# Fitting a nanobody to the strand and helix of a winged helix domain

An exposed strand offers backbone hydrogen bonds, while the helix beside it mixes hydrophobic side chains with charges of both signs. How can one binder satisfy both? That is the problem at this site on a winged helix-turn-helix domain-containing protein from Betaproteobacteria. All structures and binding effects here are computed estimates that await experimental testing.

Target: MPSQRTARVGAQAVDLTVTEFNLLEYLLRNADRAVSKDDLSLQVLGRPRMPYDRSLDVHVGNLRQKLSAAGAPESMIATVWGFGYRLDAQQAE

Starting nanobody: DVQLQASGGGSVQAGGSLRLSCVASQNLLLFKTVGWYRQVPGSQRERVALIDNVVTLYAGSVEGRFTISRDNAKNSIYLQMNNLKPEDSAVYYCRAYKSGGYWGQGTQVTVSS

Numbering runs sequentially along each chain, without an antibody scheme. The binder's CDR2 pairs with the target's N-terminal strand and lies against the helix spanning F21 to R29. Every substitution is in the binder, and each design is made from and compared with the incumbent, the best so far.

## The helical face

The first design, L30Y/F31W/L50E/D52N, scores far below the starting nanobody. Binder positions 30 and 31 make no steady target contact in either form, and N52 touches target L28 as D52 does. Where L50 only grazes the helix, E50 puts a negative charge near target E25. Repulsion is plausible, though the four substitutions cannot be separated.

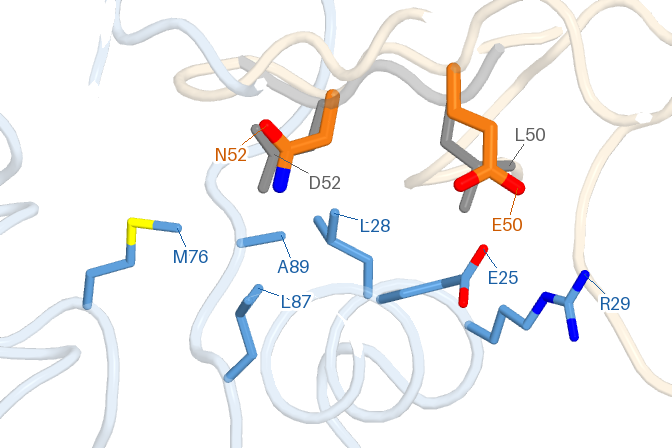
D52N and L50E near target E25, L28 and R29, with old side chains gray, new ones orange and target residues blue. Each close-up shows one of several predicted models, with close polar atoms joined by dashes; the description keeps to bonds found in a majority of the models.

L57Y is expected to reduce affinity sharply. In CDR2, L57 nestles among target A7, F21, L24, E25 and L28, whereas the tyrosine design has no reliable modelled pose. This largely hydrophobic pocket probably lacks room for a ring and its hydroxyl.

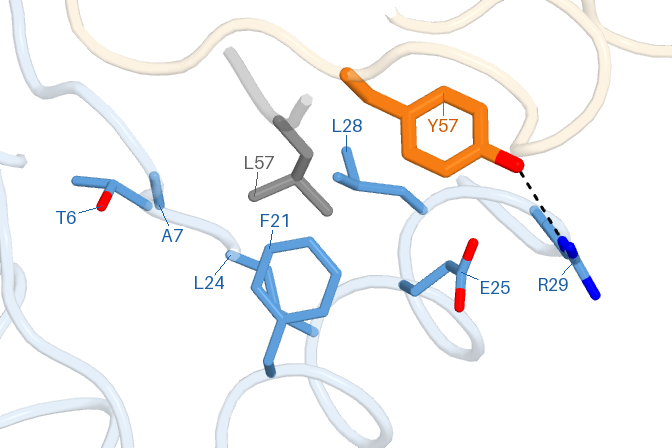
L57Y among target A7, F21, L24, E25 and L28.

With D52F, predicted affinity is essentially unchanged. The ring extends this CDR2 position's reach from target L28 to A31, M76, L87 and A89, and binder L50 settles against target L28. However, binder V54 loses target A72 and P73, which may offset the gain. The starting design remains the incumbent.

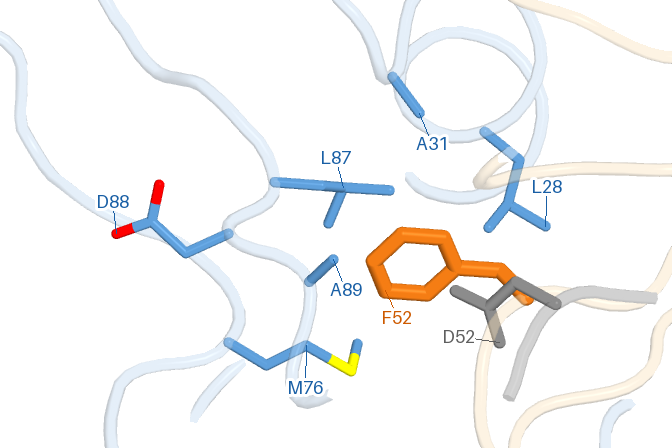
D52F beside target L28, A31, M76, L87 and A89.

Y97K, in CDR3, ranks far lower. Y97 rests against target R29, but the lysine design cannot be placed with confidence. Bringing a positive charge up to an arginine is a likely cause.

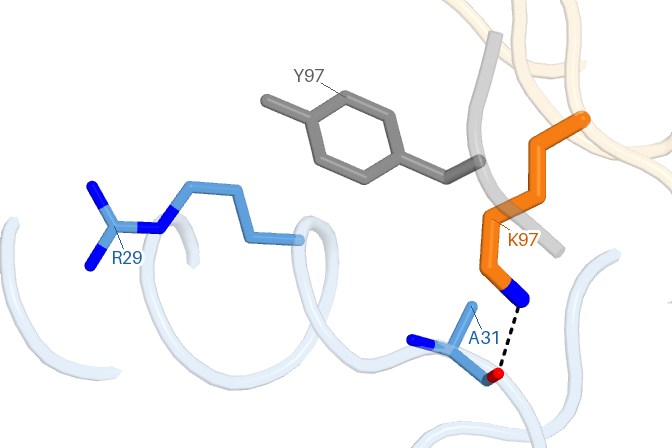
Y97K near target R29 and A31.

## The loops around the helix

K32P outperforms the incumbent in silico and replaces it. In CDR1, proline gives up the lysine's hydrogen bond to the backbone of target A31 but still touches target A31 and A89, while binder V54 gains contact with target Q90. A compact, uncharged ring may suit these alanines and stiffen the binder's loop.

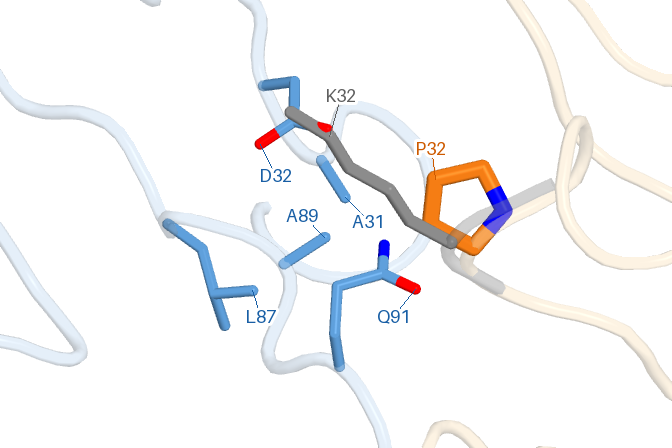
K32P near target A31, D32 and A89.

D52S scores level with the new incumbent and is set aside. Serine only brushes target L28, which aspartate packs against. Binder P32 also loses target A89, and binder N53 and V54 lose their packing on target Q90, so these contacts appear to count for little.

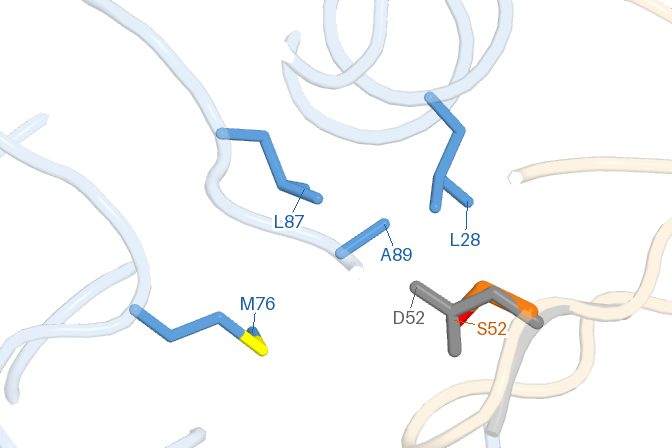
D52S near target L28, M76, L87 and A89.

Predicted affinity is much lower with P32E. Proline's fit against target A31 and A89 gives way to an uncertain pose. Glutamate removes the ring's constraint and could bring a negative charge close to target D32, either of which might be costly.

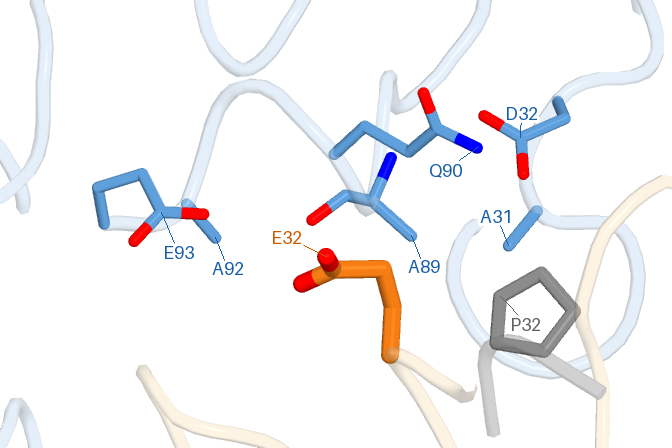
P32E near target A31, D32 and A89.

## The strand edge and its flanking contacts

T33Q/V55A/Y58F/A59P underperforms badly in silico. In the incumbent, binder T33 hydrogen-bonds to the backbone of target L28, and V55 covers target L24 and M76. Binder Y58 pairs with target T6, while A59 skims target Q4. No dependable pose emerges for the variant. A longer side chain at 33, less hydrophobic bulk at 55 or a proline beside the paired strand could each contribute.

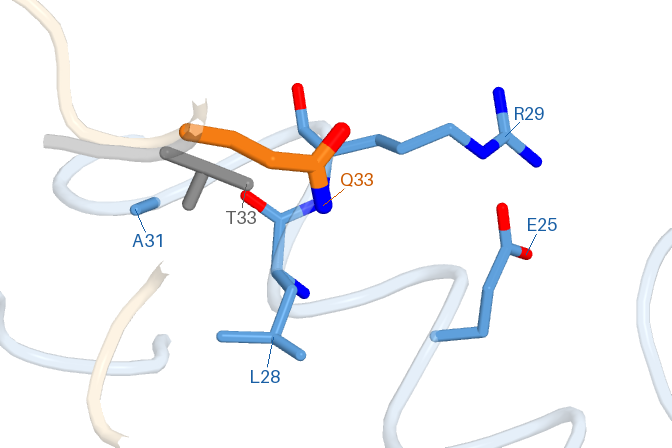
T33Q, overlaid on the incumbent's pose, near target L28, R29 and A31.

The design T33S/L57F/Y97F also scores far below the incumbent, with no trustworthy pose. It alters the binder's contacts with target L28, the hydrophobic pocket and target R29 together. Given L57Y, the ring at 57 is a natural suspect, although serine also removes a methyl group beside target L28.

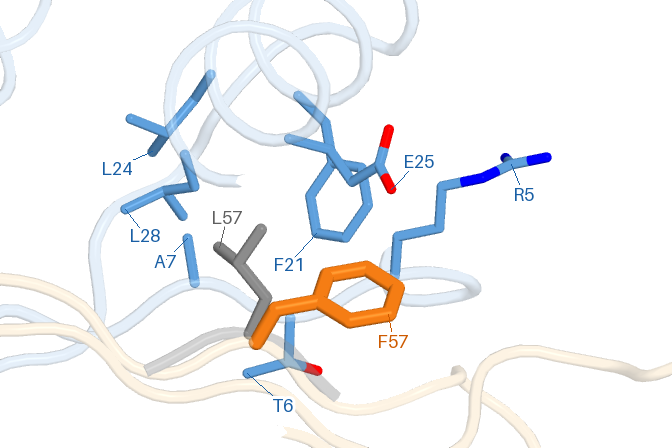
L57F, overlaid on the incumbent's pose, among target A7, F21, L24 and L28.

N53E is expected to reduce affinity greatly. In CDR2, N53 hydrogen-bonds to the backbone of target Q90 and lies along the tail through A92. Glutamate's added length and charge may be unwelcome there, but its pose is too uncertain to show why.

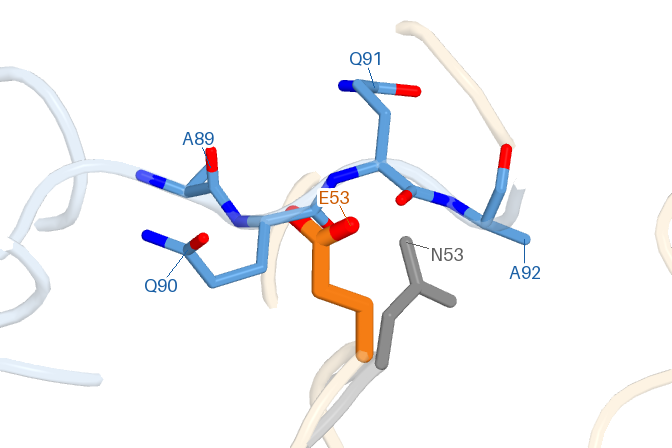
N53E, overlaid on the incumbent's pose, beside target A89, Q90, Q91 and A92.

Y58D ranks lower than the incumbent. The backbone hydrogen bond to target T6 survives, aspartate forms a salt bridge with target R8, and binder T56 gains packing on that arginine. Meanwhile, binder V54 loses target A72, P73 and M76. An exposed ion pair competes with water and may not repay the loss of the ring and these contacts.

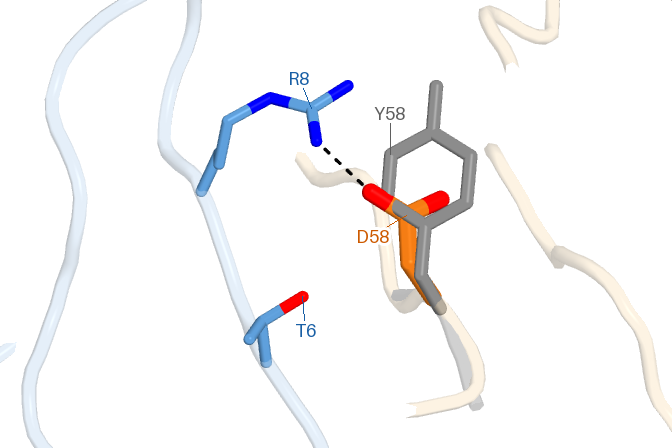
Y58D beside target T6 and R8.

For L50F/D52G/T56N/Y58K, predicted affinity is far lower and the pose is unresolved. The incumbent's L50 and D52 touch target E25 and L28, while its T56 and Y58 pair with target R8 and T6. Lysine could repel target R8, and asparagine favors a strand less than threonine does, but neither effect is isolated.

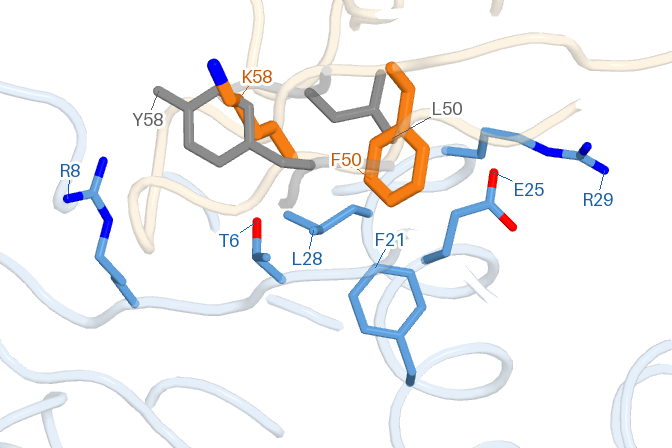
Y58K and L50F near target T6, R8, F21 and E25.

## CDR2 and CDR3 across the site

Y97D scores on a par with the incumbent, which stays. Aspartate lies against target R29 as tyrosine does, without a modelled salt bridge. Considered alongside Y97K, this suggests that the position can do without a ring but tolerates positive charge poorly.

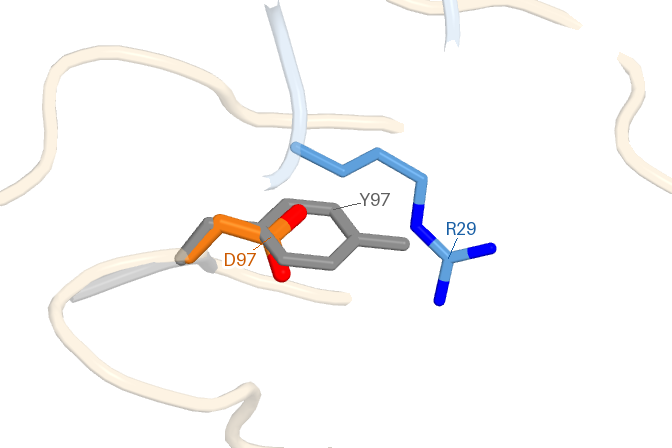
Y97D beside target R29.

N53G/L57I/Y97F ranks higher and becomes the incumbent. Binder G53 gives up the hydrogen bond to target Q90, I57 contacts the same pocket residues as leucine, and F97 stays on target R29. Nearby, binder P32 trades target A89 for D32, binder D52 reaches target A89, and binder V55 gains target L28, while binder V54 loses target A72 and P73. Isoleucine's branched shape may suit both strand and pocket, or glycine may ease the turn, but the credit belongs to the set.

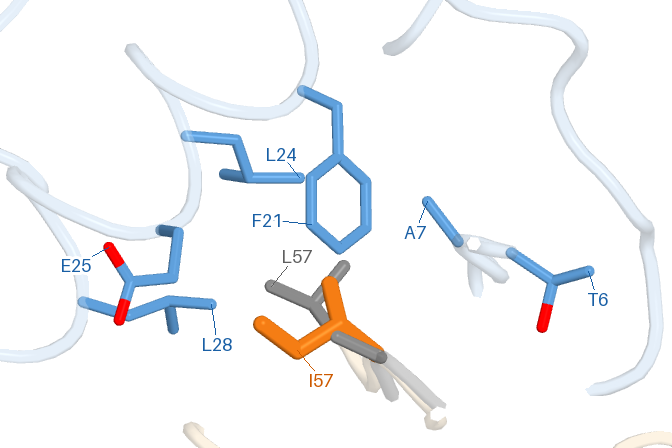
L57I among target A7, F21, L24, E25 and L28.

T33L/D52Y/V54A scores far below this incumbent. Binder Y52 replaces aspartate's hydrogen bond to target Q90 with bonds to the backbone of target D88 and A89, and packs more widely. Yet binder L33 cannot hydrogen-bond to target L28, and A54 keeps its backbone bond to target G10 but loses V9. Binder P32 also shifts from target A31 and D32 to A89, and V55 leaves target L24. These losses seem to outweigh the tyrosine's additions.

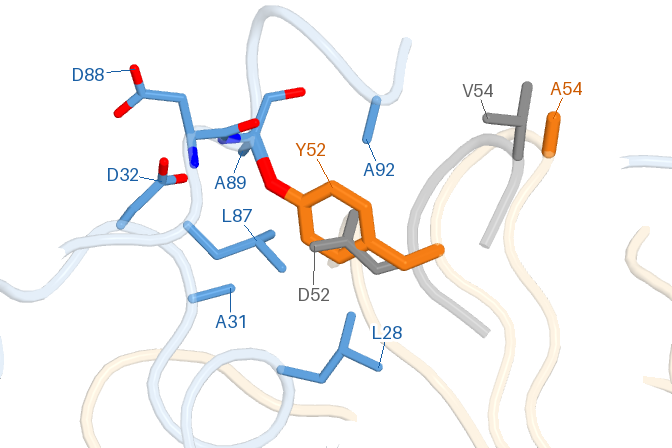
D52Y and V54A with target L28, L87, D88 and A89.

T56D/I57L/F97W underperforms severely in silico and yields no convincing pose. It changes the binder residues at target R8, the pocket and target R29. Leucine at 57 is already known to be accommodated in the models, so suspicion falls more on aspartate, a poor strand former, or on tryptophan's bulk.

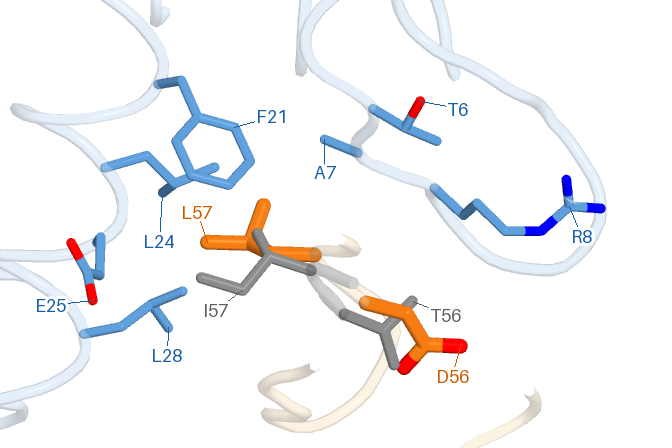
I57L and T56D near target A7, R8, F21 and L28.

D52S/V54I/T56S/S99G is expected to enhance affinity and takes over as incumbent. Binder I54 retains target V9 and G10, and S56 keeps the backbone bond to target R8. Binder S52 gives up the bond to target Q90, G99 gives up that to target D32, and V55 loses target L28. Isoleucine may cover target V9 more fully, but the contacts do not explain the gain, and D52S alone is neutral in its earlier setting.

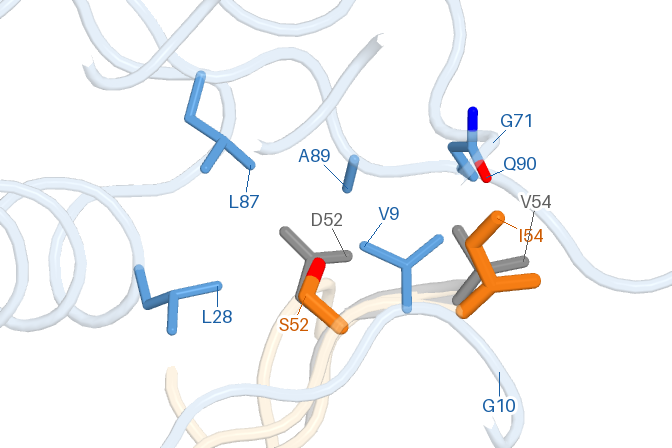
V54I and D52S near target V9, G10, L28 and A89.

## What the target asks of a binder

The best design overall carries K32P/D52S/N53G/V54I/T56S/L57I/Y97F/S99G. It ranks far higher than the starting nanobody, and its interface is predicted with confidence.

Final nanobody: DVQLQASGGGSVQAGGSLRLSCVASQNLLLFPTVGWYRQVPGSQRERVALISGIVSIYAGSVEGRFTISRDNAKNSIYLQMNNLKPEDSAVYYCRAFKGGGYWGQGTQVTVSS

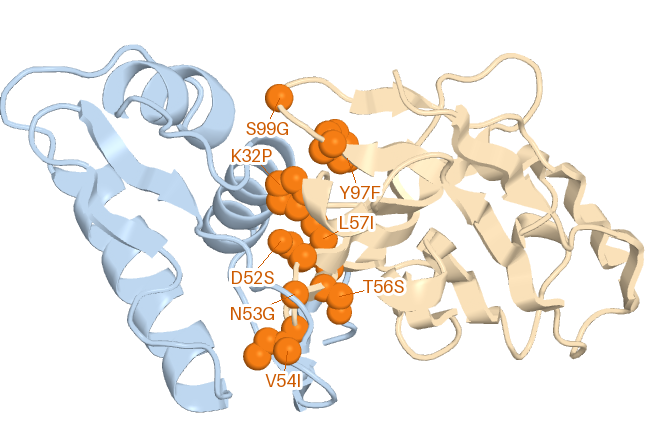
The final complex, with the target pale blue, the binder pale orange and side chains that differ from the start as orange spheres.

The predictions favor an intact strand pairing, with binder positions 54, 56, 58 and 60 bonded to the backbones of target G10, R8, T6 and Q4. Valine or isoleucine suits 54, threonine or serine suits 56, and tyrosine is preferred to aspartate at 58. Beside the strand, they favor leucine or isoleucine at 57 in the pocket, with binder V55 over target L24 and M76.

Around this core, the favored binder has proline at 32, threonine at 33 bonded to target L28, and phenylalanine, tyrosine or aspartate at 97 against target R29. Framework R47 and E63 form salt bridges with target E25 and R8, though neither is varied. Binder position 52 accepts small or large side chains, and the best design needs no side chain at 53 or 99.

The predictions argue against an aromatic ring at binder position 57, lysine at 97, glutamate at 32 or 53 and, less certainly, glutamate at 50. They also give no reason to pursue extra contacts for their own sake, since neither added packing at 52 nor a salt bridge at 58 raises predicted affinity.